# Side-chain substitutions in a minibinder against the thrombopoietin receptor

The target was the protein annotated as thrombopoietin receptor from Ignavibacteria bacterium, possibly a single domain of it.

Target sequence: MINLNKIANKISSNDLSNNDELLNIINENGDKYYTLNGKIHRKNGPAVEYANGNKYWYVDDKCHREDGPAVECANGDKFWYLNGNEIEYDPETWDQVVKENKINNVMET

Starting binder sequence: QKKLTEEEKKLLRIQLRYMLIKLPPPKDIYNYFKRKYKKVKKDKKASKSKIKRIKKKLKNAKKDLKQQLKKIEVVIKKLLQ

All structures were modelled and all binding effects computed, so each result is a prediction rather than a measurement.

## The lysines of helix 2

The main finding for p.Lys57Tyr/p.Lys71Leu was that it greatly weakened the predicted interaction relative to the starting design. Binder Lys57 had formed a salt bridge with target Asp77, and binder Lys71 with target Asp31. Neither replacement carried a charge, which plausibly explained the loss, although the mutant could not be placed reliably on the target.

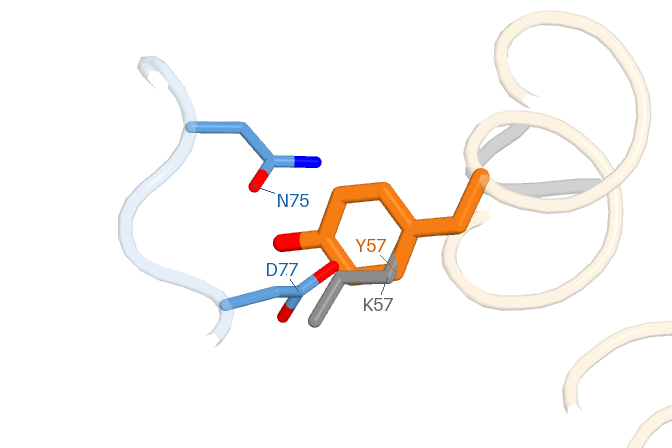
The p.Lys57Tyr substitution overlaid on the earlier pose near target Asn75 and Asp77, with the old side chain gray, the new one orange and target residues blue. These views use one predicted model apiece and draw its polar contacts as dashes; the text follows the consensus of the predictions, so the two can differ.

## Along helix 1

The p.Leu11Arg/p.Met19His mutant was predicted to bind better and became the best design so far. Binder position 11 had no lasting target contact before or after, and His19 only grazed target Glu28. Elsewhere, binder Asp64 gained hydrogen bonds to target Asn52 and Asn54. Both substitutions were carried forward, though their own contacts did not explain the gain.

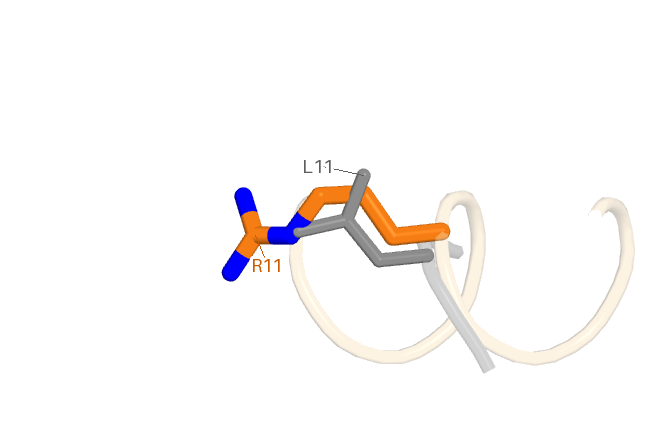
The p.Leu11Arg substitution, with no target residue near enough to be drawn.

When p.Tyr18Trp/p.Lys22Gln was applied, predicted binding went down. Like the tyrosine, binder Trp18 hydrogen-bonded to the backbone of target Gly38, but it exchanged packing on target Tyr33 for Ile26. Binder Gln22 kept the lysine's contacts with target Ile40 and Val48, adding Tyr33 and a hydrogen bond to Tyr50. However, binder Arg17 lost its bond to the Gly38 backbone, a disturbance that may have outweighed the additions.

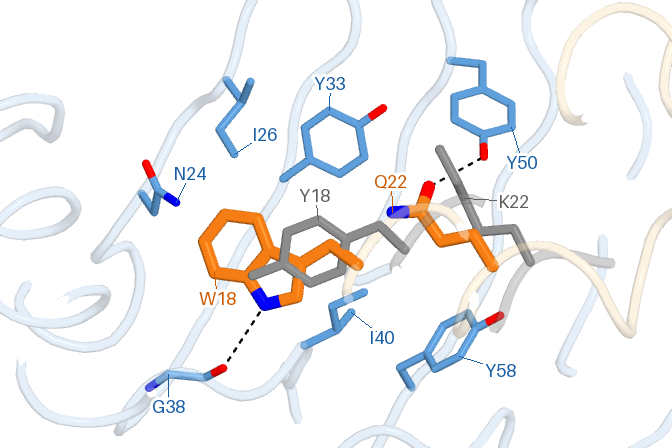
The p.Tyr18Trp/p.Lys22Gln substitutions among target Ile26, Tyr33, Gly38, Ile40 and Tyr50.

The p.His19Glu/p.Ile21Val mutant was a loss for modelled binding. Binder Val21 preserved the isoleucine's contacts with target Ile40, Tyr58 and Asp61, while Glu19 put a negative charge beside target Glu28. Repulsion was the likelier cause, but the smaller valine may also have filled its site less well.

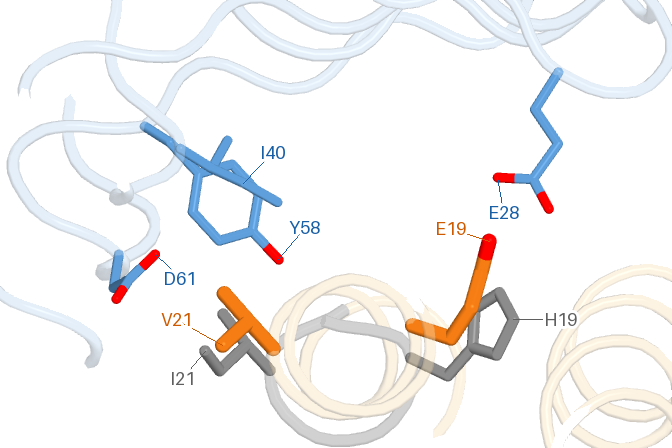
The p.His19Glu/p.Ile21Val substitutions with target Glu28, Ile40, Tyr58 and Asp61.

After p.Tyr18Phe/p.Ile29Val, the computed affinity was about the same, and neither substitution was kept. Lacking a hydroxyl, binder Phe18 gave up the hydrogen bond to target Gly38, yet retained the ring's packing and also reached target Ile26. Binder Val29 rested on target Phe79, as isoleucine had. This suggested that the ring at position 18 mattered more than its hydroxyl.

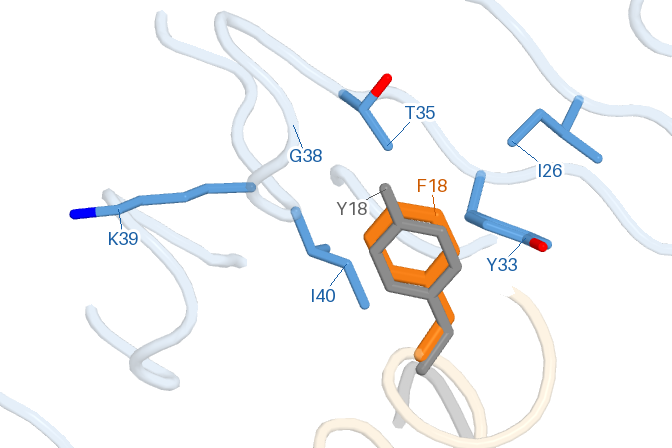
The p.Tyr18Phe substitution among target Ile26, Tyr33, Thr35, Gly38 and Ile40.

## Polar contacts and packing across both helices

The p.Pro26Lys/p.Asp64Met mutant was expected to bind far less tightly than the best design so far. Binder Pro26 had lain against target Tyr56, and Asp64 had hydrogen-bonded to target Asn52 and Asn54. No dependable complex emerged, so the loss of either the rigid proline ring or the polar carboxylate remained a possible cause.

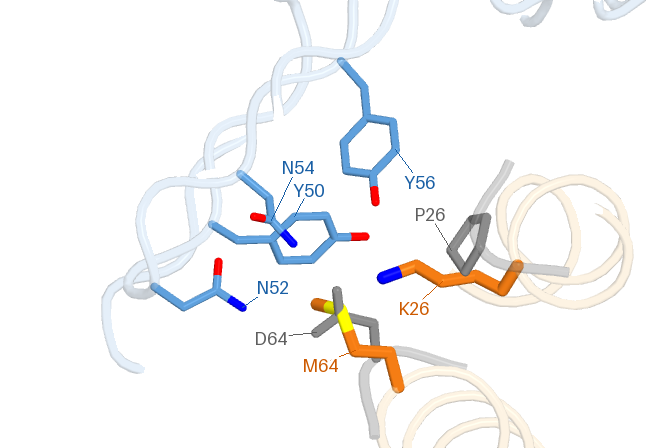
The p.Pro26Lys/p.Asp64Met substitutions overlaid on the earlier pose near target Tyr50, Asn52, Asn54 and Tyr56.

The key point about p.Lys22Tyr/p.Asp64Leu was that it severely weakened the predicted interaction. Its position on the target was also uncertain. A tyrosine may have been too bulky where binder Lys22 had met target Ile40 and Val48, and leucine could not reproduce the aspartate's hydrogen bonds to the target asparagines.

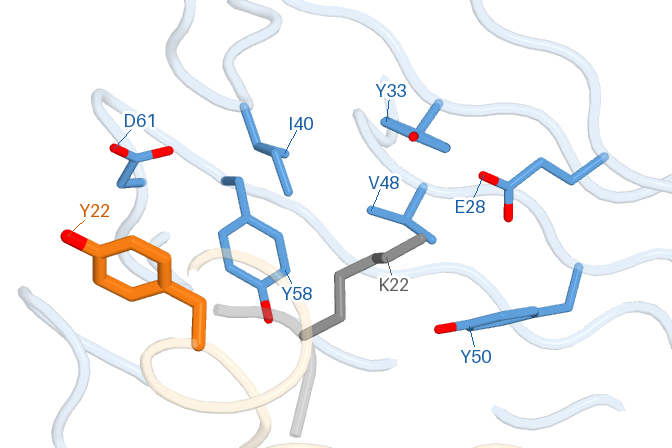
The p.Lys22Tyr substitution overlaid on the earlier pose near target Tyr33, Ile40, Val48, Tyr50 and Tyr58.

As for p.Arg17Asn/p.Asp28Gly, the mutant was predicted to bind much worse, with no trustworthy bound arrangement. Binder Arg17 had formed a salt bridge with target Asp61 and a hydrogen bond to the Gly38 backbone, while binder Asp28 had bonded to target Tyr81. Asparagine was probably a poor stand-in for the long, charged arginine, and glycine may also have loosened the helix.

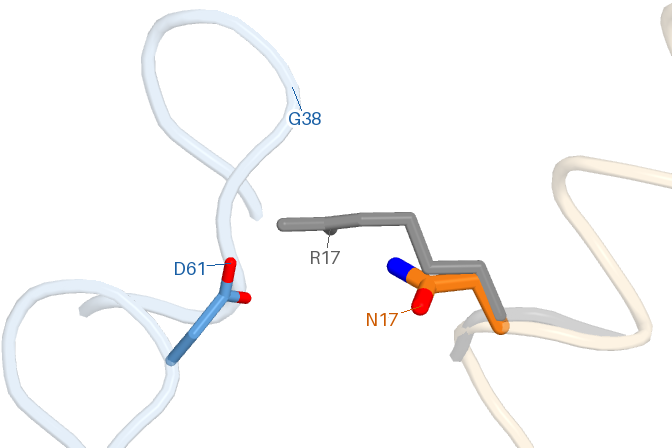
The p.Arg17Asn substitution overlaid on the earlier pose near target Gly38 and Asp61.

When p.Phe33Trp/p.Asp64Asn was applied, modelled binding stayed roughly flat, and the best design so far was retained. Binder Phe33 had packed against target Asp77 and Phe79; tryptophan lost Phe79 but added a hydrogen bond to Asp77. Binder Asn64 merely brushed target Asn52 and Asn54. The aspartate's hydrogen bonds thus seemed dispensable here, so their loss alone was unlikely to explain the earlier results with methionine and leucine.

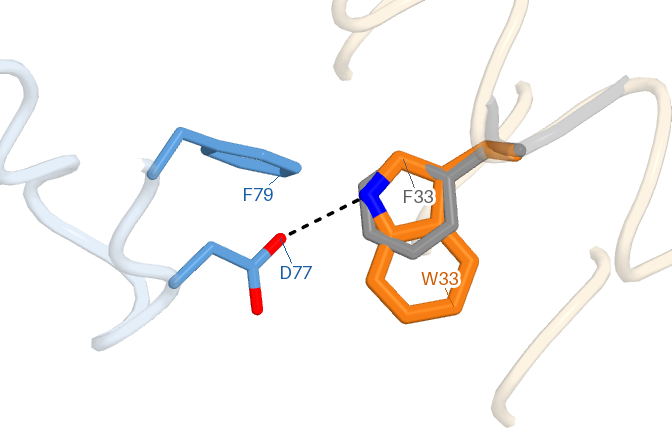
The p.Phe33Trp substitution beside target Asp77 and Phe79, with the old binder superposed on the new pose.

The p.Lys22Phe/p.Lys57Asn mutant was a large loss for predicted binding. Binder Phe22 added packing on target Tyr33 and Tyr58, but binder Arg17 lost its bond to target Gly38, and binder Ile21 its contact with target Ile40. Meanwhile, binder Asn57 traded the salt bridge with target Asp77 for a hydrogen bond to Asn75. Crowding by the ring and loss of the charge could both have contributed.

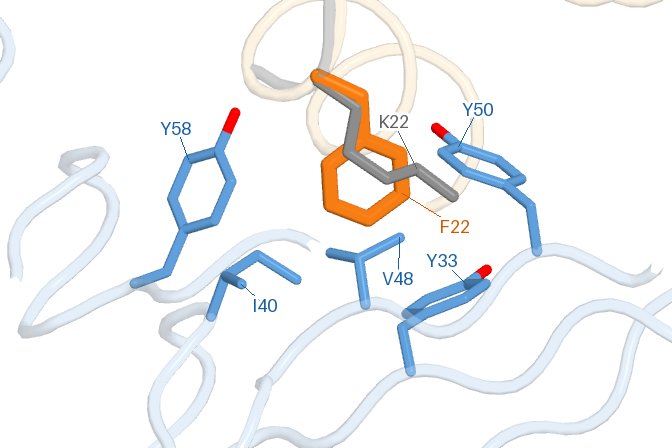
The p.Lys22Phe substitution among target Tyr33, Ile40, Val48 and Tyr58, with the old binder superposed on the new pose.

After p.Arg17Gly/p.Gln67Glu, the expected affinity was far lower. Binder Gly17 had no side chain to reach target Gly38 or Asp61. The binder shifted, losing the packing of its Asp28 on target Tyr81 and its Phe33 on target Asp77. Binder Glu67 turned a marginal contact with target Asn52 into a hydrogen bond, apparently too little to replace an arginine that helped hold the helix in place.

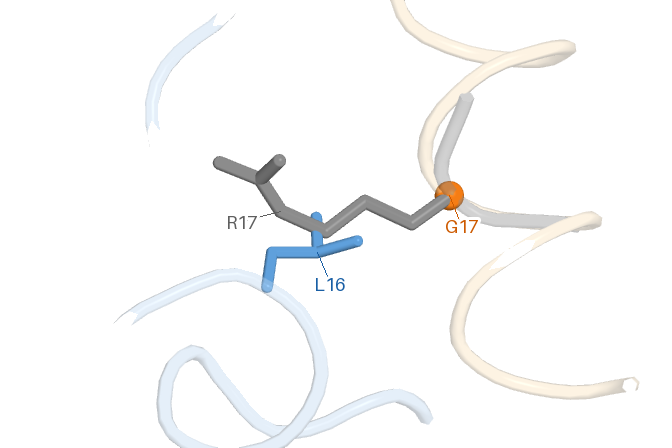
The p.Arg17Gly substitution near target Leu16, with the old binder superposed on the new pose.

## The patch around target Ile40

The p.Tyr18Ile/p.Phe33Trp mutant was expected to bind less tightly than the best design so far. Binder Ile18 still touched target Tyr33 and Ile40 but lost Thr35 and Gly38, including the backbone hydrogen bond. Binder Trp33 bonded to target Asp77, as it had in an earlier, neutral mutant, so suspicion fell mainly on the missing ring at position 18.

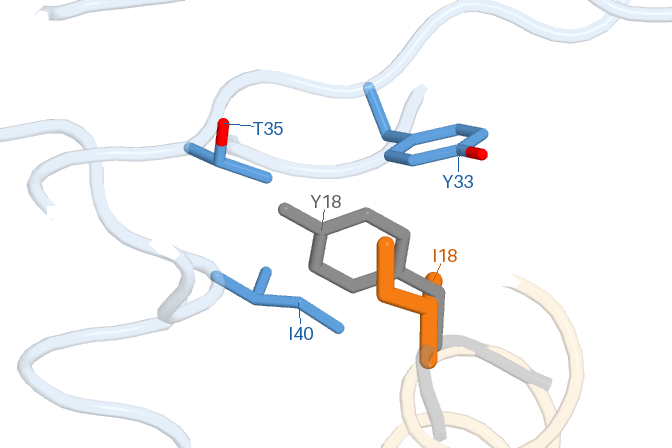
The p.Tyr18Ile substitution near target Tyr33, Thr35 and Ile40, with the old binder superposed on the new pose.

The main finding for p.Lys22Met/p.Ile54Thr was that it strengthened the predicted interaction, and both substitutions entered the best design so far. Binder Met22 kept the contacts with target Ile40 and Val48 and extended them to Tyr56 and Tyr58, whereas position 54 made no steady contact before or after. A flexible, nonpolar chain plausibly suited this hydrophobic patch better than charged lysine, polar glutamine or a rigid ring, although Met22 was never tested alone.

Other contacts changed too. Binder His19 and Gln67 gained hydrogen bonds to target Tyr33 and Asn52, respectively, and binder Lys71 settled against target Tyr50. Binder Tyr18 left target Tyr33, and binder Asp64 lost its bond to target Asn52.

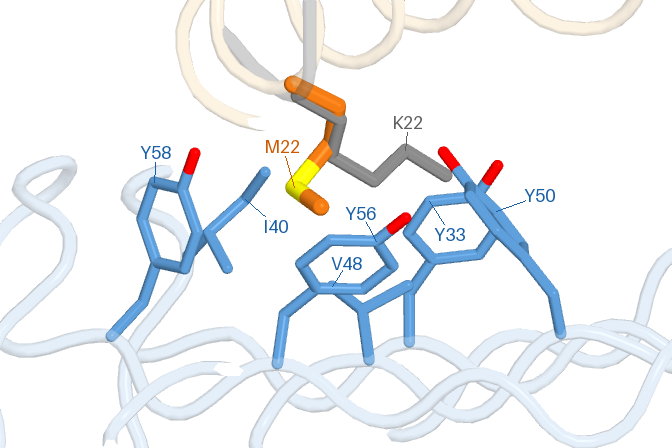
The p.Lys22Met substitution among target Ile40, Val48, Tyr56 and Tyr58, with the old binder superposed on the new pose.

## The target's acidic residues and Tyr50

As for p.Ile29Asp/p.Lys71Pro, the mutant was predicted to bind much worse. Binder Ile29 had packed against target Val71 and Phe79. Aspartate kept Phe79 and bonded to target Tyr81, but lost Val71 and brought a like charge near target Glu86. Binder Pro71 lost the salt bridge to target Asp31 and the packing on Tyr50, and may have distorted helix 2. Either substitution could have been costly.

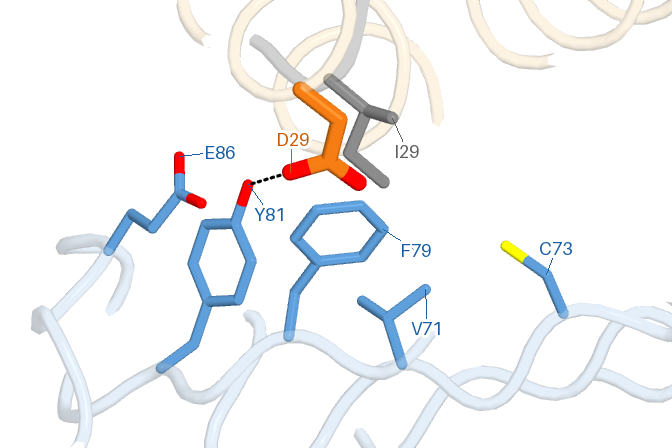
The p.Ile29Asp substitution with target Val71, Cys73, Phe79, Tyr81 and Glu86.

When p.Gln15Asn/p.Lys71Val was applied, computed binding went down. Binder Gln15 had hydrogen-bonded to target Glu28, which the shorter asparagine no longer reached, and binder Val71 engaged neither target Asp31 nor Tyr50. Binder Met22 also exchanged target Tyr56 and Tyr58 for Tyr33, so the cost may have spread beyond the substituted positions.

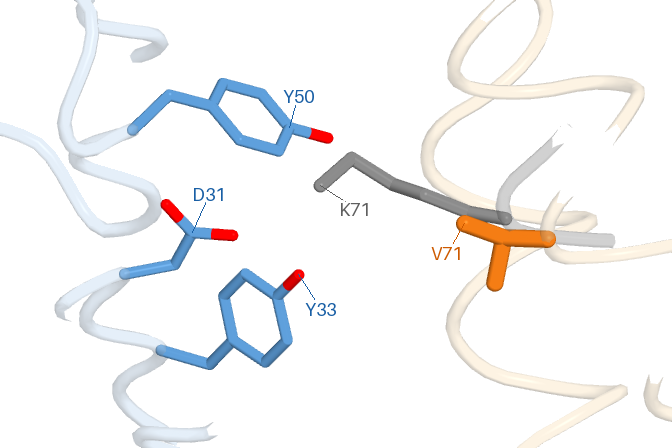
The p.Lys71Val substitution near target Asp31, Tyr33 and Tyr50.

The p.Arg13His/p.Gln68Leu mutant was essentially neutral for predicted binding and was not adopted. Binder His13 gave up the arginine's salt bridge to target Asp15, and Leu68 only skimmed target Tyr50, where glutamine had hydrogen-bonded. The bond from binder His19 to target Tyr33 also disappeared. These links apparently contributed little, as can happen when water competes well for polar groups.

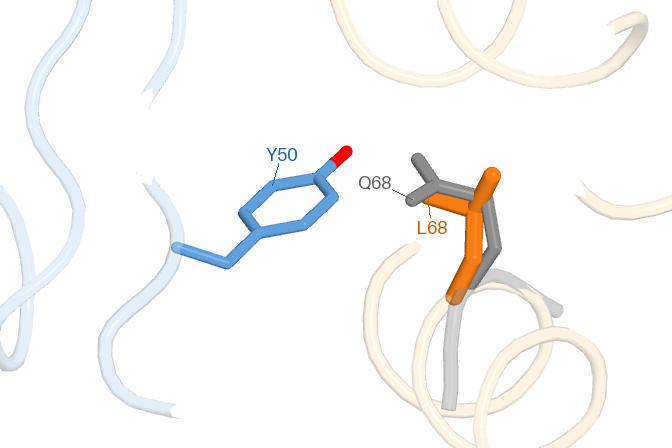
The p.Gln68Leu substitution beside target Tyr50.

After p.Tyr18Phe/p.Lys71Val, the modelled affinity was lower. Binder Phe18 lost the bond to target Gly38 and the packing on Ile26, while binder Val71 again lacked the lysine's contacts and Met22 again left target Tyr56 and Tyr58. Because Phe18 had been tolerated earlier, albeit in a different background, removing Lys71 was the more probable cause.

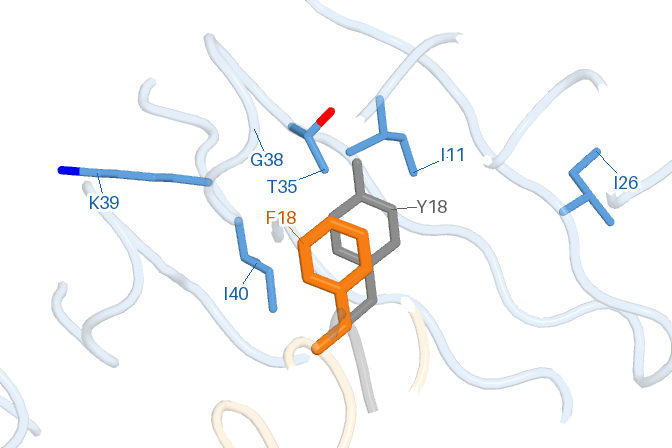
The p.Tyr18Phe substitution among target Ile11, Ile26, Thr35, Gly38 and Ile40.

## The whole interface

The best design overall carried p.Leu11Arg/p.Met19His/p.Lys22Met/p.Ile54Thr and was predicted to bind far better than the starting design.

Final binder sequence: QKKLTEEEKKRLRIQLRYHLIMLPPPKDIYNYFKRKYKKVKKDKKASKSKIKRTKKKLKNAKKDLKQQLKKIEVVIKKLLQ

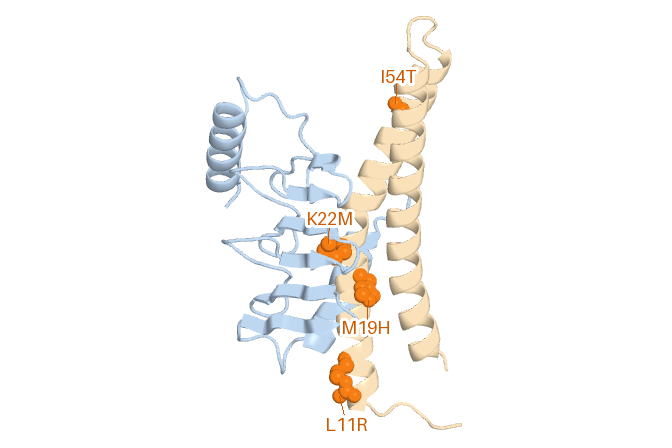
The final complex, with the target pale blue, the binder pale orange and the side chains that differ from the start as orange spheres.

Since substitutions came in pairs, the preferences at single positions remained inferences. The predictions favored a nonpolar center on binder helix 1: an aromatic ring of tyrosine or phenylalanine size at position 18, isoleucine at 21 and flexible methionine at 22, together covering target Ile40, Val48, Tyr56 and Tyr58. Binder Pro25, Ile29, Tyr32 and Phe33 continued this packing toward target Phe79.

Around that center, the predictions favored long, positive side chains at binder positions 17, 57 and 71, facing target Asp61, Asp77 and Asp31, respectively. Every mutant that replaced one of these had weaker computed binding, whereas binder positions 13, 33, 64 and 68 tolerated at least one alternative. The predictions argued against removing those charges, placing acidic side chains near target Glu28 or Glu86 through binder positions 19 or 29, putting a ring at position 22, or replacing helical contact residues with glycine or proline.